Side-chain substitutions in a minibinder against NADH-quinone oxidoreductase subunit C

The target is bacterial NADH-quinone oxidoreductase subunit C.

Target sequence: MAKVIDRQALVGELNKKFGDCAEIFEDNTNQSIKVKPDKLVEVMLELRDNPDYDFKVLMNLSSVDYPENFTVVYHLNSLTHLHKLTVKVELDKANPQVPSITSVWNAANVQEREVYDLMGIVFTGHPNLKRILLADDFVGHPLRKDFKMQA

Starting binder sequence: NPDVDANIIRVEILVWIIVQKYDAKKAAAGDDDMEDIEDLGRQSLRQQRKAAKVLDEVKKIKDPKAIIAKLQKMRAELSAFIRNVLNQPSLHN

Predicted structure:
């Protein structure tokens, strides 16, 4: 059974190290934080490499189309501390870009391609960002709420 | 819960992709491919039924973390089926 991480302590330490980069994200899980896109790679490296956190496992990478933004959702697991953490990054729908975390976990590669394919979020620095589920010439991103399935 | 809803929609979209890709392969198949197309149809239906069962099961779960974990496991399986089975260039290659 996974334990709930102390998010207040985590956010405090991240903000101390990297500047104003993170805050508690209130949802029904008690395990979510929000991170600024421009600090994401630094934060993820800290979460992976600091022995107090030791998040070696990227469990899942997904996205949500909210009315006000696109949000990328990262589910992390520390097997040594038995902690789970959800990292959320809110993106402007007009130019939805976020740094790739393939340099942090190899498991991000395919999952970032899936999110790009279905939602149209660009993962900057990804080594091969192209469609992986839909055909290369498919037009649109079907996870978006404004997508129309017209022949 | 918007995170739960988004995960449900993702499973539903992946099922839709499975149906679209299977229908395209079936429409393009010749007589010499029919046994392979029938087998692919069985595999595709198995994935669809599994996804429908998971979508029904999560209606009985109260904890959003447990719902999301179950949906994400199903998502990973559906995505792998599309990538490794349906996106194969030819059933005879």
């Amino acid at each position: 059974m996974a334990k709930v991480i102390d998010r207040q302590a985590l956010v405090g330490e991240l903000n101390k190290k990297f500047g104003d980069c993170a805050e508690i994200f209130e949802d029904n899980t008690n395990q979510s934080i929000k991170v600024k896109p421009d600090k994401l790679v630094e934060v993820m490296l800290e979460l992976r490499d600091n022995p107090d956190y030791d998040f070696k496992v990227l469990m899942n990478l997904s996205s949500v189309d909210y009315p006000e933004n696109f949000t990328v959702v990262y589910h992390l697991n520390s097997l040594t501390h038995l902690h789970k953490l959800t990292v959320k990054v809110e993106l402007d729908k007009a130019n939805p870009q976020v740094p790739s975390i393939t340099s942090v976990w190899n498991a991000a590669n395919v999952q970032e391609r899936e999110v790009y394919d279905l939602m149209g979020i660009v993962f900057t620095g990804h080594p091969n960002l192209k469609r992986i589920l839909l055909a290369d010439d498919f037009v649109g991103h079907p996870l978006r709420k404004d997508f129309k399935m017209q022949a | 819960n918007p995170d739960v809803d988004a995960n449900i929609i993702r499973v539903e979209i992946l099922v839709w992709i499975i149906v679209q890709k299977y229908d395209a392969k079936k429409a393009a198949a010749g007589d010499d491919d029919m046994e392979d197309i029938e087998d692919l149809g069985r595999q595709s239906l198995r994935q669809q039924r599994k996804a429908a069962k998971v979508l029904d099961e999560v209606k009985k779960i109260k904890d959003p973390k447990a719902i999301i974990a179950k949906l994400q496991k199903m998502r990973a399986e559906l995505s792998a089926f599309i990538r490794n089975v349906l996106n194969q260039p030819s059933l005879h290659n």

All structures and effects on binding described here are computed, and none has been checked by experiment.

The first variant, L14F, enlarges a leucine in binder helix 1 that only grazes target E114, L118 and L133. It is predicted to be severely damaging, and the starting binder remains the working design. The variant cannot be placed reliably on the target. Possibly the space that accommodates leucine is too tight for a rigid aromatic ring.

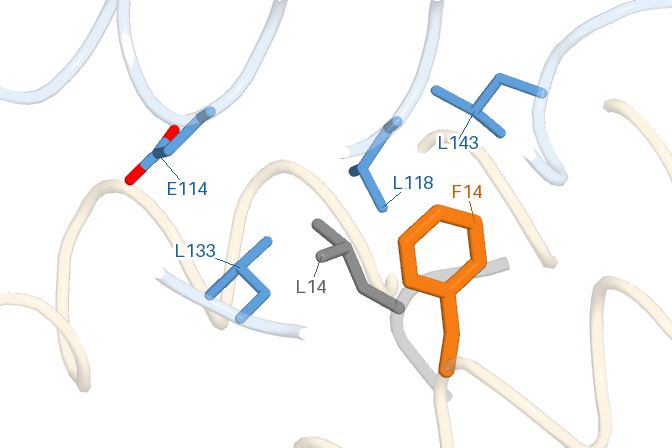
Binder L14F, with the old side chain in gray, the new one in orange, and target E114, L118, L133 and L143 in blue. These views use one predicted model apiece and draw its polar contacts as dashes; some don't hold up in repeat predictions, and the text doesn't count them.

I9E/Q72A/R75E alters binder helices 1 and 3. In helix 1, I9 rests against target L143; in helix 3, Q72 hydrogen-bonds to target N60 and H75, and R75 forms a salt bridge with target E114. Predicted binding is essentially unchanged, and the substitutions are not kept. The new residues make little or no contact, but binder R83 now pairs with E114 and binder R10 bonds to the backbone of target S63, which may offset the losses.

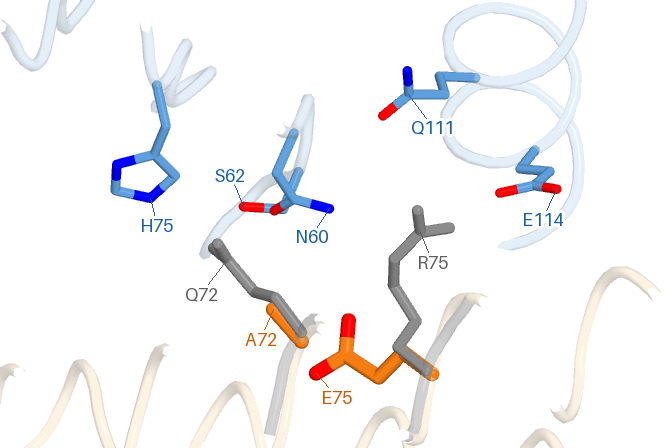
Binder Q72A and R75E with target N60, S62, H75, Q111 and E114.

D3S/R10P replaces charged residues in helix 1. Binder D3 pairs with target K88 and hydrogen-bonds to Y66, though it lies near the like-charged D27. Binder R10 pairs with target E114 and leans on S62 and L143. Predicted binding is greatly reduced, and no dependable bound arrangement emerges. Proline, lacking a backbone amide hydrogen, may disrupt the helix, but its effect cannot be separated from the loss of D3.

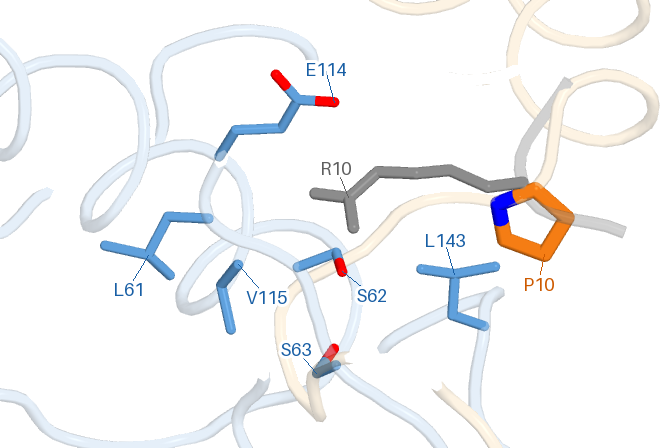
Binder R10P, overlaid on the working design's pose, near target S62, E114 and L143.

In R10G/R75Y/N87M, binder R10 and R75, both partners of target E114, are replaced along with N87, which reaches from helix 3 to hydrogen-bond to the backbone of target I132. The variant underperforms badly in silico, and its position on the target is uncertain. Glycine may loosen helix 1 while the other substitutions remove polar anchors from helix 3.

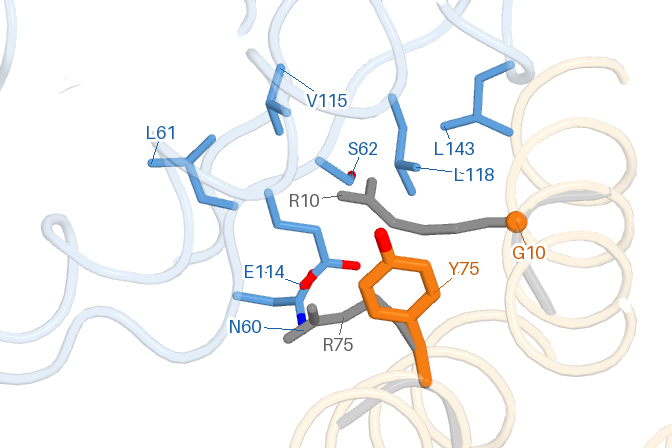
Binder R10G and R75Y, overlaid on the working design's pose, near target N60, S62, E114 and L143.

P2D changes the proline at the start of binder helix 1, which lies against target Y66. The substitution is predicted to be tolerated, with no clear gain, and is not carried forward. Aspartate lies against Y66 too, suggesting that this contact does not require the proline ring.

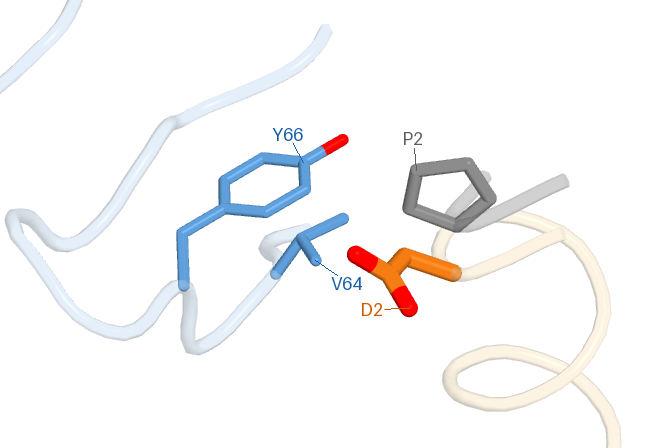
Binder P2D beside target V64 and Y66.

D3A/R75E removes the binder carboxylate that meets target K88 and Y66, and reverses a charge facing target E114. The predicted effect is strongly negative, with no trustworthy model of the complex. Because R75E is tolerated in an earlier combination, suspicion falls on losing D3, although the damage could require both substitutions.

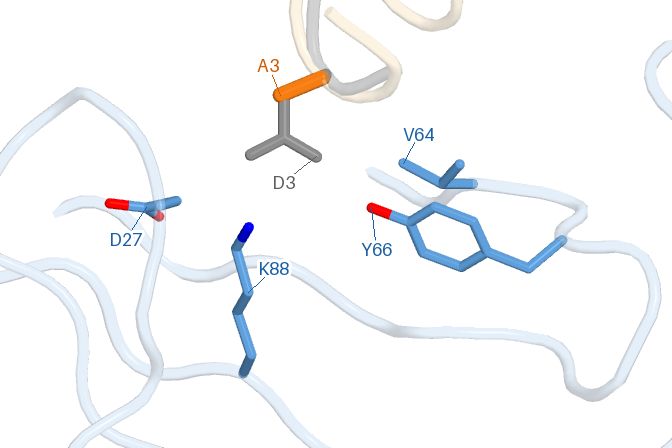
Binder D3A, overlaid on the working design's pose, with target D27, V64, Y66 and K88.

R10L/I17L puts leucines in helix 1, replacing binder R10, with its salt bridge to target E114, and I17, which contacts target L134. Predicted binding is sharply reduced. No reliable placement is found, so contacts cannot show whether the lost charge or the altered side-chain shapes are responsible.

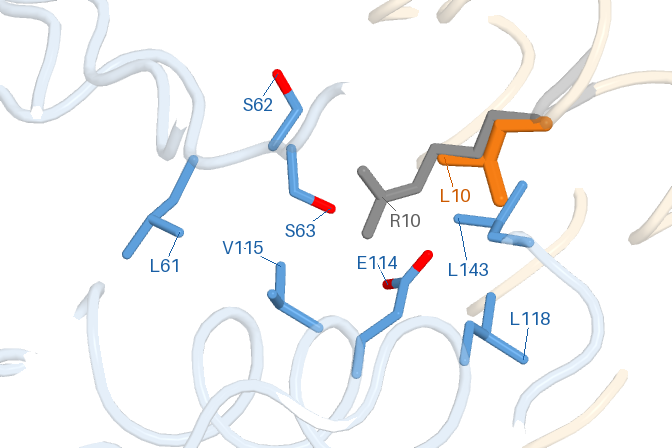
Binder R10L, overlaid on the working design's pose, near target S62, E114, L118 and L143.

L14R/S79Y changes the lightly contacting binder L14 together with S79, a helix 3 residue that hydrogen-bonds to target E114. The pair is predicted to be highly damaging, and the binding mode is left unresolved. Both replacements are larger, so crowding is plausible, as with L14F. Arginine would also bring charge close to the hydrophobic target residues L118 and L133.

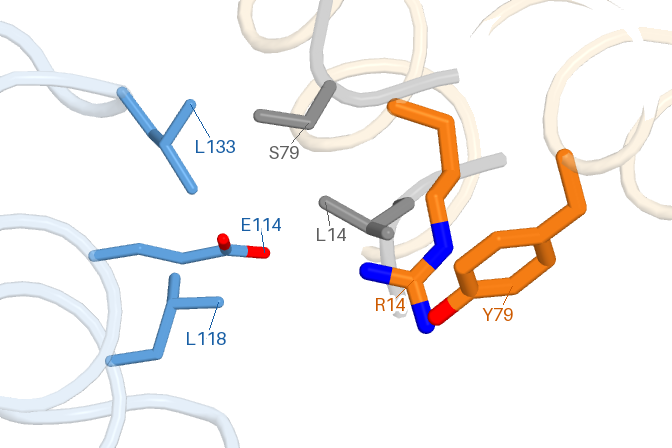
Binder L14R and S79Y with target E114, L118 and L133.

I9R replaces the binder isoleucine resting on target L143. Predicted binding is greatly improved, and this becomes the working design. Arginine preserves the packing and adds hydrogen bonds to the backbone of target P142, L143 and R144. Its construction probably explains the gain: the hydrocarbon stem covers the leucine while the guanidinium tip donates to the loop's carbonyl oxygens. A charged side chain can thus be useful without an oppositely charged partner.

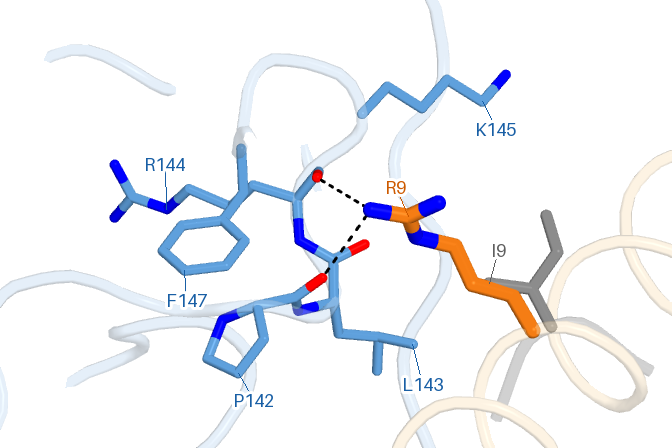
Binder I9R with target P142, L143, R144, K145 and F147.

R10M/I13V is made on this background. Binder R10 here pairs with target E114, contacts S62 and L143, and bonds to the L61 backbone; binder I13, a turn along helix 1, touches target P142 and M149. The variant outperforms the working design in silico and replaces it. M10 only brushes target L143, but V13 nestles against L118, P142, L143 and M149. Binder W16 gains contact with target F147, binder Q72 bonds to target S62, and binder R75 takes over the bond to L61. The smaller residues may let the helices settle more snugly, though neither can be credited alone. Evidently the R10 salt bridge is dispensable in this setting.

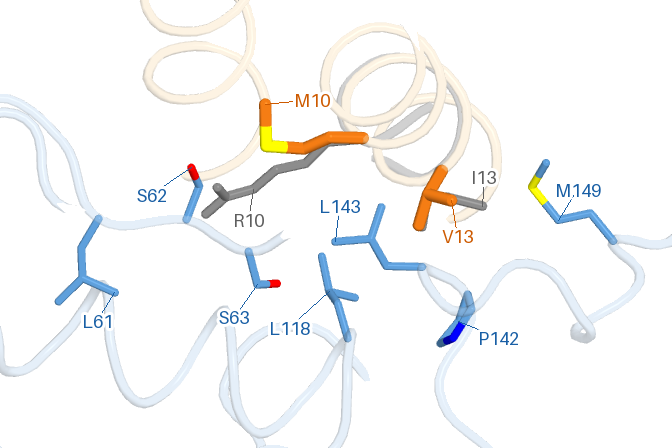
Binder R10M and I13V with target L61, S62, L118, P142, L143 and M149.

Q72S shortens the binder glutamine that touches target N60 and hydrogen-bonds to S62. The predicted effect is neutral, so the working design stands. Serine still touches N60 and now hydrogen-bonds to it. One polar contact seems to stand in for another, while gains and losses elsewhere may cancel.

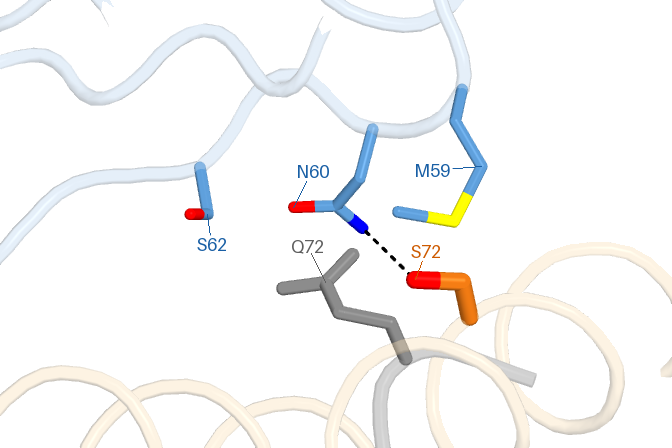
Binder Q72S with target M59, N60 and S62.

L14A/R83K trims binder L14, which skims target L118 and L133, and replaces R83 of helix 3, which pairs with target E114 and lies across V110, I132 and L133. Predicted binding is reduced. Alanine makes no stable contact, while lysine keeps the salt bridge but loses V110. Binder S79 also loses its bond to E114. Reduced packing at either position may contribute, even though charge is conserved.

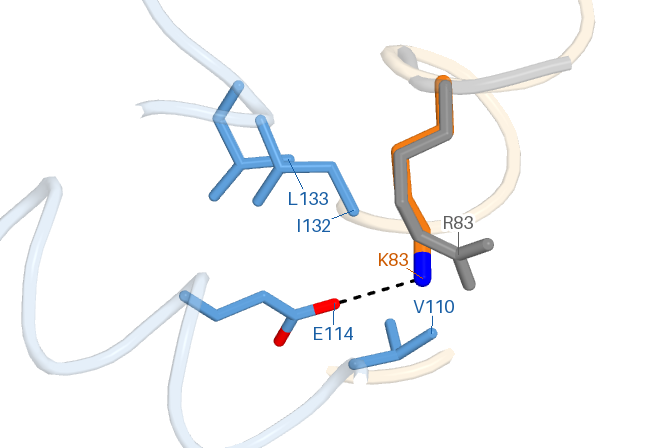
Binder R83K with target V110, E114, I132 and L133.

W16F/Q72V involves binder W16 in helix 1, which contacts target F138, F147 and M149 and hydrogen-bonds to the Q150 backbone, and binder Q72, beside target N60 and S62. This variant underperforms in silico. Phenylalanine retains only M149, and valine touches N60 without a side-chain hydrogen bond. Both the smaller ring and the missing polar groups could matter.

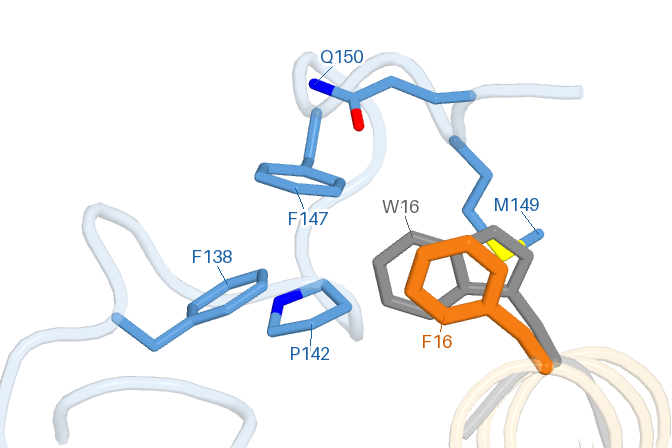
Binder W16F with target F138, P142, F147, M149 and Q150.

W16Y changes only that tryptophan, with its aromatic packing and backbone bond. The predicted effect is negative, and W16 stays. Tyrosine also retains only target M149, and its hydroxyl does not recover the bond to Q150. The site appears to favor the indole's combination of a broad surface and a suitably placed NH.

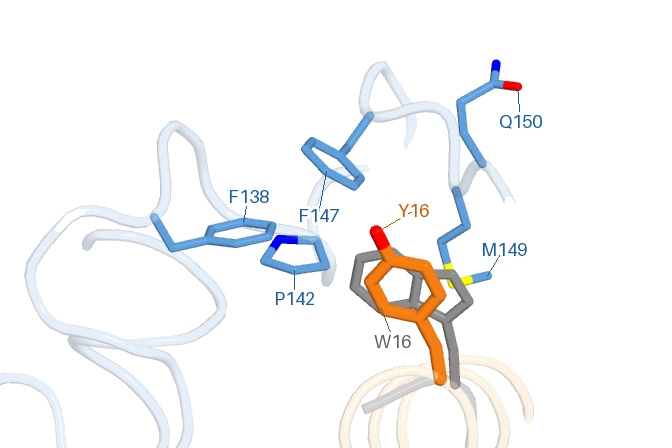
Binder W16Y with target F138, P142, F147, M149 and Q150.

D23K/K65L/Q72S changes binder D23 in helix 1, which has no stable target contact, K65 in helix 3, which touches target T29 and Q31, and Q72, at target N60 and S62. The combination is predicted to be advantageous and becomes the working design. K23 just reaches target A151, L65 lies against target Q31 and K84, and S72 hydrogen-bonds to target N60 and the M59 backbone. Binder N7 also gains a bond to N60. Since Q72S alone is neutral, the gain probably involves the other substitutions. Leucine may suit the neighborhood of target K84 better than another positive charge, but no variant isolates that effect.

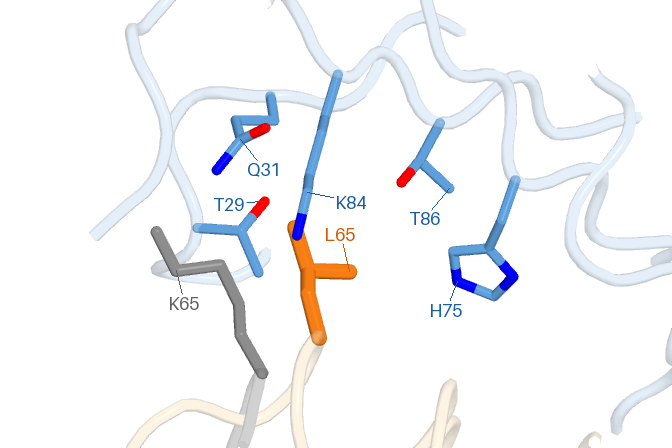
Binder K65L with target T29, Q31, H75, K84 and T86.

The best design overall carries I9R/R10M/I13V/D23K/K65L/Q72S. Its predicted binding is greatly improved over the start, and its interface is modeled with confidence.

Final binder sequence: NPDVDANIRMVEVLVWIIVQKYKAKKAAAGDDDMEDIEDLGRQSLRQQRKAAKVLDEVKKIKDPLAIIAKLSKMRAELSAFIRNVLNQPSLHN

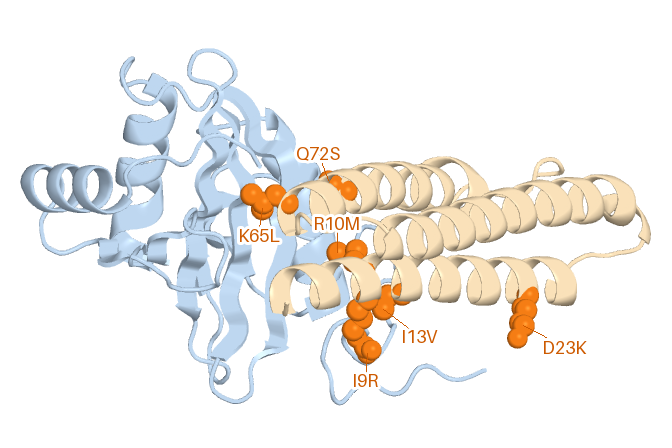
The final complex, with the target in pale blue, the binder in pale orange, and side chains that differ from the start as orange spheres.

Against this target, the predictions favor a binder that combines hydrophobic packing with hydrogen bonds to loop backbone. The clearest preferences are in binder helix 1: arginine at 9 for the target loop around L143, and tryptophan at 16 for target F138, F147, M149 and Q150. Around them, M10 and V13 are favored as a pair, with L14 and I17 supplying aliphatic contact to target L133 and L134. In helix 3, the favored design has leucine at 65, a small polar residue at 72 facing target N60, R75 and S79 engaging target E114, and R83 and N87 meeting target I132.

The predictions argue against smaller aromatics at binder position 16 and phenylalanine at 14. With less certainty, because these substitutions come in combinations, they also discourage arginine or alanine at 14, helix-breaking residues at 10, bulk at 79, and removal of the aspartate at 3 that pairs with target K88.